# Designing a minibinder for UPF0225 protein GHA_02128

The target is UPF0225 protein GHA_02128.

Target sequence: MPLSPHAACPCGRTTAQGLPVAYADCCARFVEHFDTAPAPDAEHLMRSRYSAFVTENAPYLLATWHPSQRPATLDFEAGAKWLGLQVKAFQATGAATAEVEFVARFRVGGRAVRLHERSRFVHEDGRWFYVDGDQF

Starting binder sequence: RPFFMIKDPETRKRVYKLIRKIKYYKEKGDIKRAKKYLRELKKIFKKYGGMYATYQYALIEDYLNQ

The structures and outcomes here are all computed, so each effect on binding is a plausible guess rather than a measurement.

## The binder's third helix

In the starting binder, our incumbent, Thr54 rests on the target's Phe106 and Leu115 and hydrogen-bonds to its Gln135. Further along helix 3, Asp62 meets target Val108 and Asn65 grazes target Arg111. Suppose someone swapped in T54M+D62I+N65D. Would that be a predicted upgrade for binding?

Result: No, a downgrade. Asp65 gains a salt bridge to target Arg111, and Ile62 touches that arginine too. But Met54 sits loosely, without the hydrogen bond, and binder Ala58 loses its packing. The longer methionine may unseat the helix, though no replacement is tested alone.

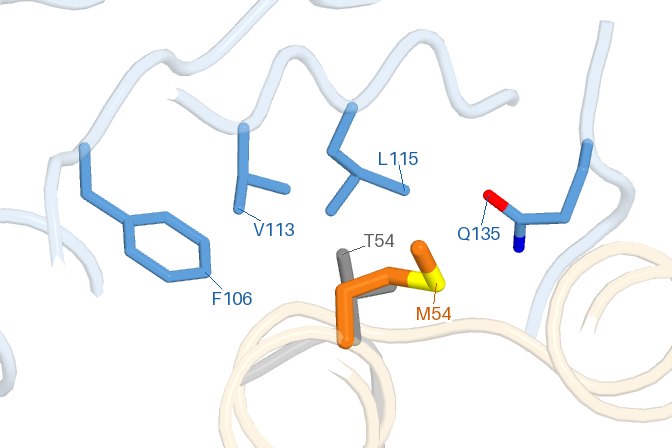
T54M beside target Phe106, Val113, Leu115 and Gln135, with the old side chain gray, the new one orange and target residues blue. In every panel, a dashed line is a polar contact in that particular model; the text follows the consensus of the predictions, so the two can differ.

Binder Tyr52, also in helix 3, lies against the target's Phe53, Leu74 and Phe76 and hydrogen-bonds to its Asp75 backbone. Should we expect Y52F to leave binding intact, or change it?

Result: Change it, for the worse, by prediction. Phe52 keeps the packing but lacks the hydroxyl for that bond, which probably helps position the ring. Binder Tyr55 also shifts its hydrogen bond from the backbone of target Gly79 to that of Glu77.

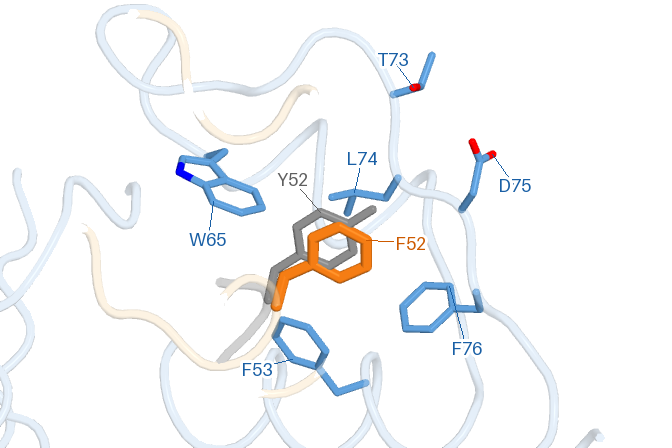
Y52F among target Phe53, Trp65 and Thr73 through Phe76.

Y52W puts a larger ring into the same hydrophobic site. Could you say whether it is predicted to favor binding?

Result: No, it is unfavorable. Trp52 reaches the target's Trp65, but the bond to its Asp75 is absent, and binder Tyr55 lets go of target Gly79. Extra surface apparently cannot substitute for tyrosine's fit.

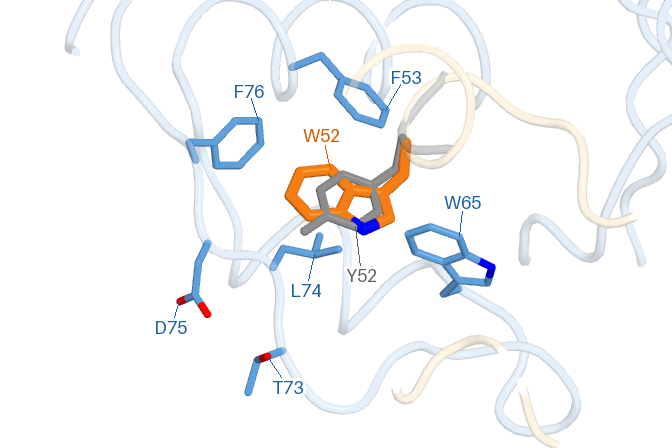
Y52W with target Phe53, Trp65 and Thr73 through Phe76.

## The end of helix 2 and the loops

Binder Phe45, in helix 2, only brushes the target's Gln135. Suppose we swapped in F45I. Would the predicted binding be an upgrade?

Result: No, more of a wash, so the incumbent stays. Ile45 makes the same faint contact, suggesting that the ring adds little to this interface.

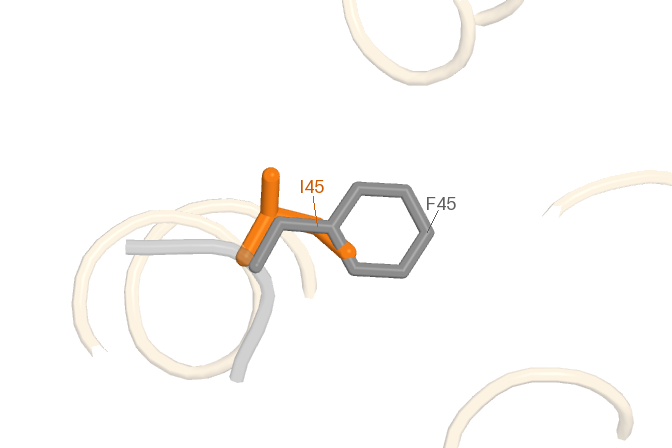
F45I, with no target residue near enough to be drawn.

Binder Lys47 in helix 2 and Gly49 in the next loop lie lightly against the target's Gly133, with Gly49 also near its Glu117 and Gln135. In helix 3, Met51 nestles among target Met46, Tyr50, Phe53, Phe102 and Leu115. Should we expect K47L+G49I+M51D to preserve binding, or change it?

Result: Change it, much for the worse, with no reliable bound arrangement predicted. Burying aspartate's charge in a hydrophobic pocket is a likely cause, although a bulky Ile49 could also crowd the loop.

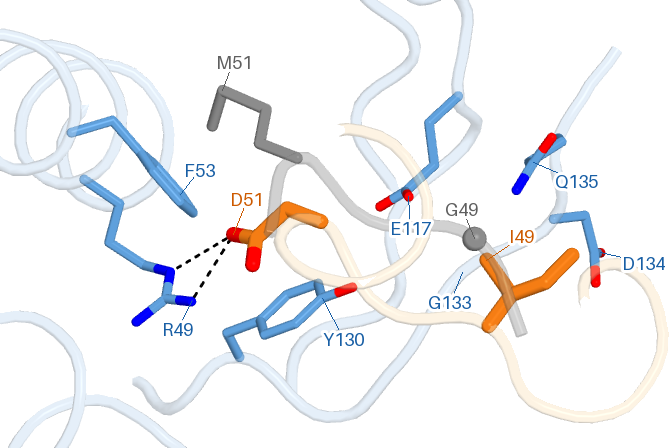
M51D and G49I near target Arg49, Phe53, Glu117, Tyr130 and Gly133 through Gln135.

Phe4, in the binder's opening loop, rests on target Pro71 and Ala72. The binder's Gly50, just before helix 3, hydrogen-bonds through its backbone to target Glu117, while its Asn65 skims target Arg111. Is F4Y+G50A+N65F a favorable change for predicted binding?

Result: No, strongly unfavorable. Ala50 touches target Glu117 and Gln135 but loses the hydrogen bond. Tyr4 leaves its old partners, and Phe65 finds no lasting contact. The turn may need glycine's small size, but the three effects cannot be separated.

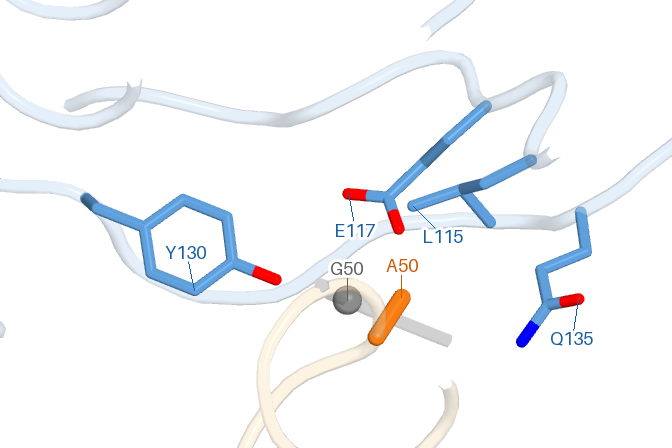
G50A beside target Leu115, Glu117, Tyr130 and Gln135.

## Along helix 3 and its neighbors

Binder Glu61 forms a salt bridge with the target's Arg111. Suppose E61Q removed the charge. Would that be an upgrade in the prediction?

Result: No, about even, and the incumbent remains. Gln61 still lies against the arginine. Salt bridges exposed to water often contribute little, which may be the case here.

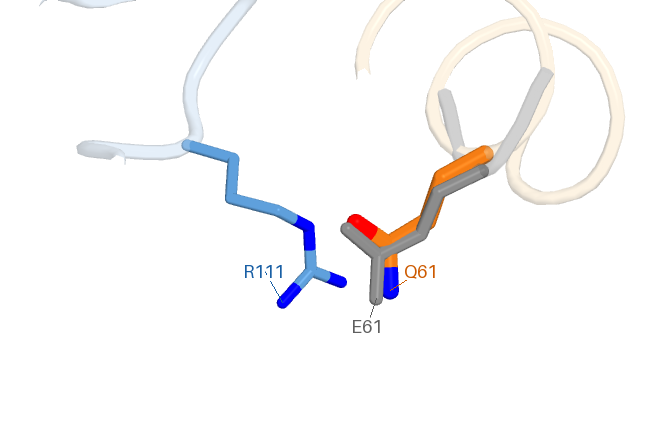
E61Q next to target Arg111.

Binder Lys46, in helix 2, and Thr54 both contact the target's Gln135, the threonine by a hydrogen bond. Binder Gln56 just reaches target Asp75. Should K46T+T54V+Q56K be expected to leave binding as it is?

Result: No, the prediction worsens. Lys56 gains a salt bridge to target Glu77 and Val54 keeps the hydrophobic packing, but both positions 46 and 54 loosen their hold on Gln135. Binder Tyr52 also loses target Phe76, and binder Tyr55 loses target Gly79. These losses together may outweigh the new charge pair.

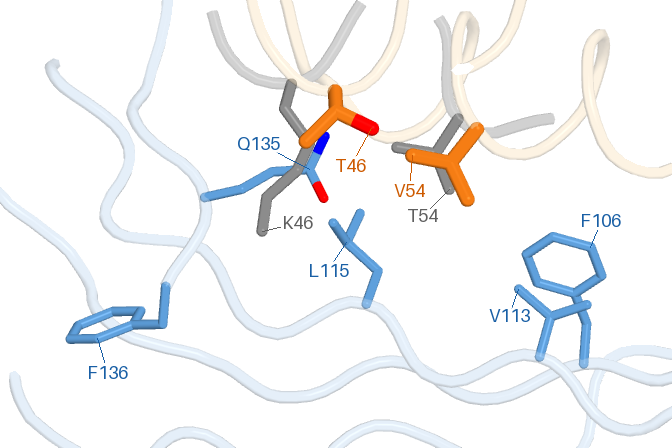
T54V and K46T with target Phe106, Val113, Leu115, Gln135 and Phe136.

Binder Tyr52 sits by the target's Phe53, Leu74 and Phe76, bonded to the backbone of its acidic Asp75. Would you call Y52R favorable for predicted binding?

Result: No, highly unfavorable, and no dependable complex emerges. Arginine can donate hydrogen bonds, but its charge probably suits these nonpolar surroundings poorly, even with an aspartate nearby.

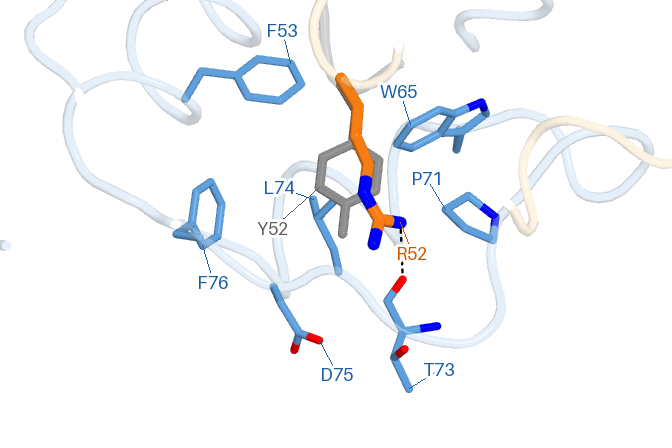
Y52R amid target Phe53, Trp65, Pro71 and Thr73 through Phe76.

Binder Phe45 is at the fringe by target Gln135, while Met51 and Tyr52 occupy hydrophobic sites that share target Phe53. Suppose someone tried F45S+M51L+Y52M. Would that upgrade predicted binding?

Result: No, it is a downgrade. Leu51 retains only target Phe53 and Leu115, and Met52 gives up target Phe76 and the Asp75 bond. Ser45 stays marginal. The combined result suggests that shape matters here as well as hydrophobicity.

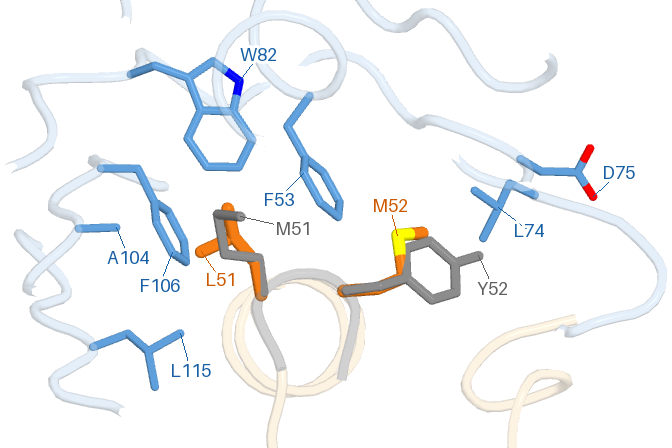
M51L and Y52M with target Phe53, Leu74, Asp75, Trp82, Ala104, Phe106 and Leu115.

Binder Tyr55 spans the target's Phe76, Gly79, Ala80, Phe106 and Val108, hydrogen-bonding to the Gly79 backbone. Binder Ala58 shares the last two partners, and Phe4 lies on target Pro71 and Ala72. Should we expect F4Y+Y55K+A58F to alter binding?

Result: Yes, for the worse, as modelled. Lys55 touches target Ala80, Trp82 and Phe106 but loses the bond. Phe58 trades target Val108 for Val113, and Tyr4 merely grazes target Gln69. A ring at 58 seemingly cannot make up for the one removed at 55, though Tyr4 may share the blame.

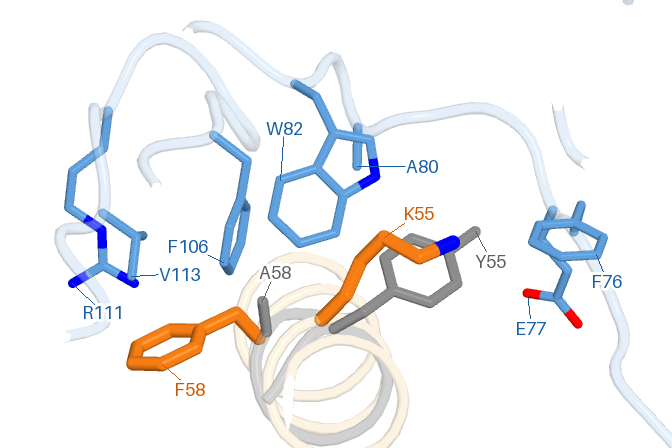
Y55K and A58F near target Phe76, Glu77, Ala80, Trp82, Phe106, Arg111 and Val113.

Binder Lys46 leans on the target's Gln135, while Ala58 and Asp62 flank its Val108. Could you say whether K46E+A58P+D62V is computed to be favorable?

Result: No, very unfavorable, with no trustworthy placement on the target. Proline cannot donate a backbone hydrogen bond and likely distorts helix 3, although the other replacements may contribute.

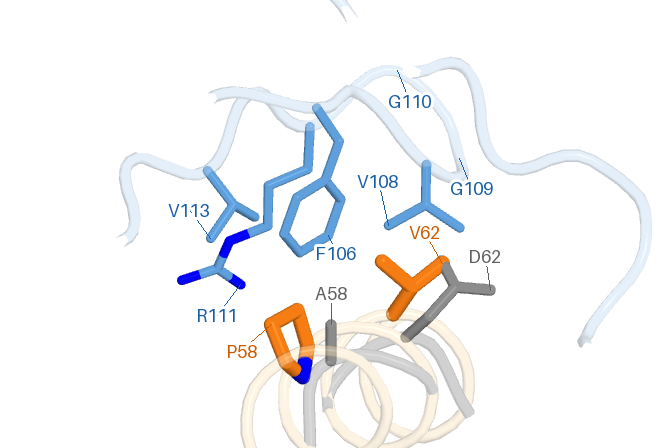
A58P and D62V beside target Phe106, Val108 through Arg111, and Val113.

## The loops and the start of helix 3

Binder Tyr48, in the loop after helix 2, makes only glancing contact with the target's Gly133. Suppose we swapped in Y48I. Would that be a predicted upgrade?

Result: Yes, an upgrade, and this mutant becomes the incumbent. Ile48 touches the target just as lightly, so the contacts do not explain the gain.

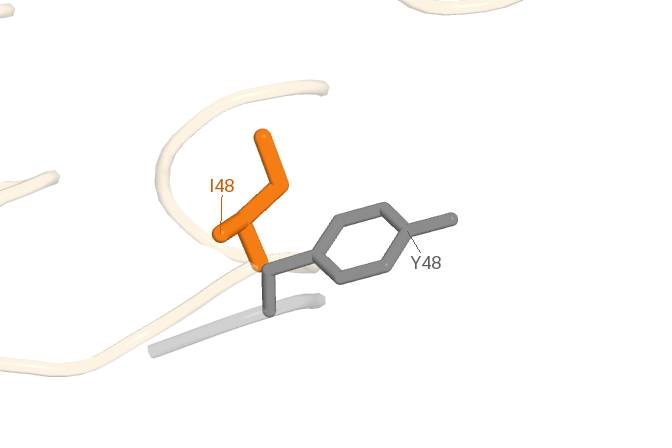
Y48I, with no target residue within drawing range.

With Ile48 carried forward, binder Tyr52 still packs among the target's Phe53, Leu74 and Phe76 and bonds to its Asp75. Should we expect Y52L to leave binding intact, or change it?

Result: Change it, with a large predicted loss. Leu52 reaches target Trp65 but loses Phe76 and the hydrogen bond. Binder Tyr55 also loses Phe76, and its bond moves to target Glu77. Taken together, the replacements at 52 suggest that both ring and hydroxyl matter.

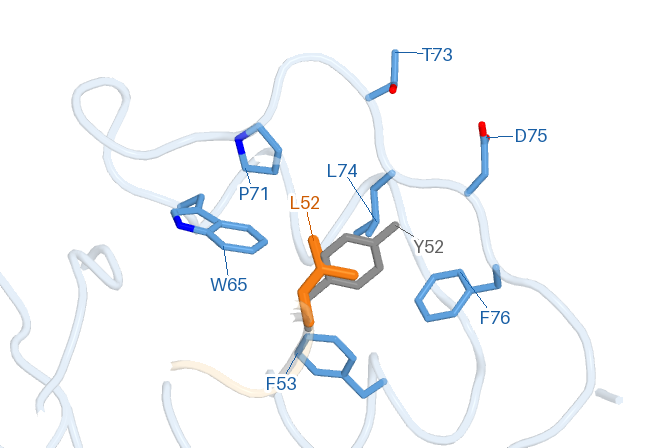
Y52L among target Phe53, Trp65, Pro71 and Thr73 through Phe76.

In this incumbent, binder Phe4 only skims the target's Ala72, Gly49 its Glu117 and Gln135, and Gln56 its Asp75. Is F4S+G49A+Q56M favorable for predicted binding?

Result: Yes, favorable, and all three replacements join Ile48 in the new incumbent. Ser4 settles on target Pro71 and Ala72, hydrogen-bonding to the latter's backbone. Ala49 fits against target Glu117 and Gly133, while Met56 has no persistent partner.

Binder Phe45 and Lys46 gain hydrogen bonds to target Gln135 and Phe136 respectively, though binder Thr54 loses its bond to Gln135 and Leu59 leaves target Val108. Snugger loops may explain the gain, but no single replacement can be credited.

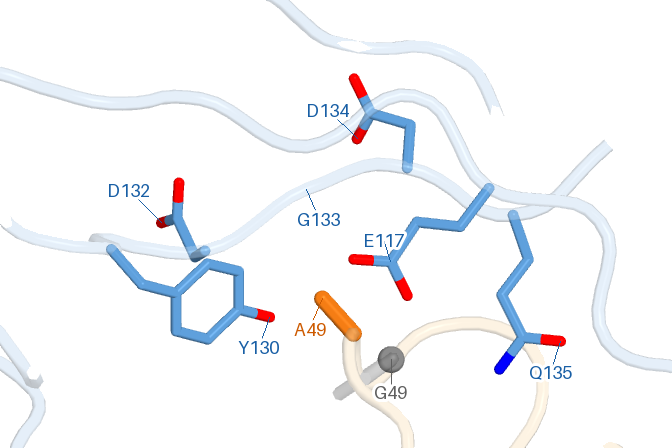
G49A beside target Glu117, Tyr130 and Asp132 through Gln135.

## The hydrophobic face of helix 3

Binder Met51 now contacts the target's Met46, Tyr50, Phe53, Trp82, Phe102, Ala104 and Leu115. Suppose someone put in M51F. Would predicted binding get an upgrade?

Result: No, a downgrade. Phe51 keeps those neighbors except Met46. Methionine's slim, flexible chain probably follows the pocket better than a rigid ring or the branched leucine seen earlier.

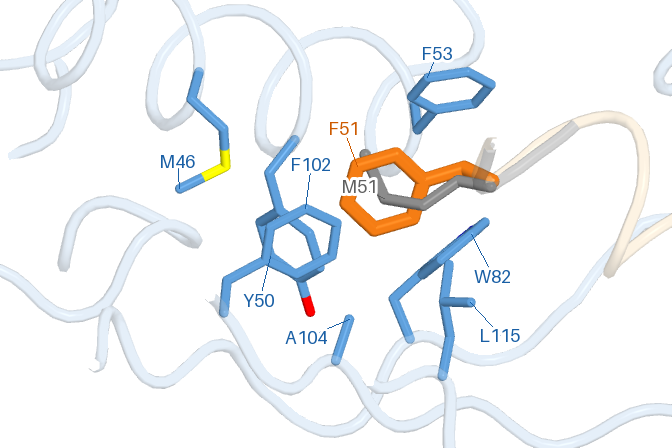
M51F surrounded by target Met46, Tyr50, Phe53, Trp82, Phe102, Ala104 and Leu115.

Binder Lys7, in the opening loop, touches target Gln69 and bonds to the target's Arg70 backbone. Binder Tyr55 covers the patch from target Phe76 to Val108, and binder Glu61 pairs with target Arg111. Should we expect K7N+Y55E+E61D to leave binding unchanged?

Result: No, the prediction is far worse, with no credible binding arrangement. Putting a charge on Tyr55's hydrophobic patch is the likeliest cause, consistent with the Lys55 mutant, but shortening residues 7 and 61 could also hurt.

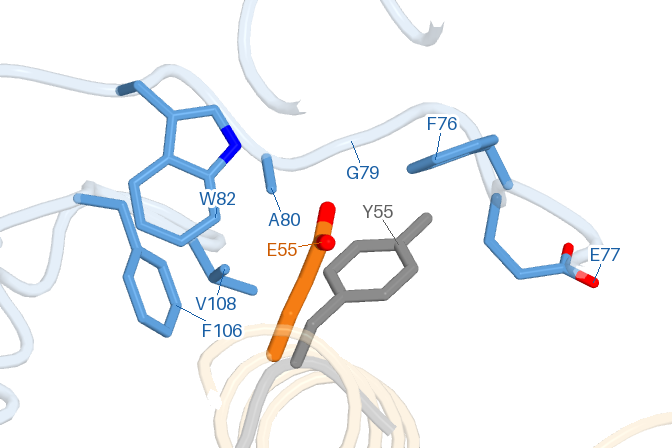
Y55E near target Phe76, Glu77, Gly79, Ala80, Trp82, Phe106 and Val108.

## What the target wants

The best design overall carries F4S+Y48I+G49A+Q56M. It is predicted to bind far better than the start, and its modelled interface is a confident one.

Final binder sequence: RPFSMIKDPETRKRVYKLIRKIKYYKEKGDIKRAKKYLRELKKIFKKIAGMYATYMYALIEDYLNQ

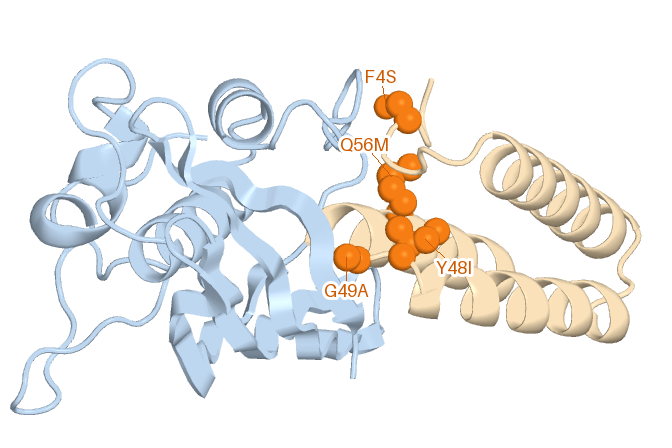
The whole final complex, with the target pale blue, the binder pale orange and side chains that differ from the start as orange spheres.

The predictions favor an unbroken helix 3 that presents three main side chains. Binder position 51 suits a flexible methionine in the pocket around target Phe53 and Phe102. Position 52 suits tyrosine, packed against target Leu74 and Phe76 and bonded to the Asp75 backbone. Position 55 appears to want another tyrosine, bridging the target's Gly79 loop and its Phe106 and Val108. Compact Thr54 and Ala58 complete the binder's face, although the evidence at 54, 55 and 58 comes only from combined replacements.

In the binder's loops, the predictions favor isoleucine at 48 and, less certainly, small residues: Ser4 beside target Ala72, and Ala49 and Gly50 beside target Glu117. Binder Phe45 and the charge on Glu61 seem negotiable.

The predictions argue against charges at 51, 52 or 55, proline within helix 3, and giving up the central packing and hydrogen bonds for salt bridges at the edge.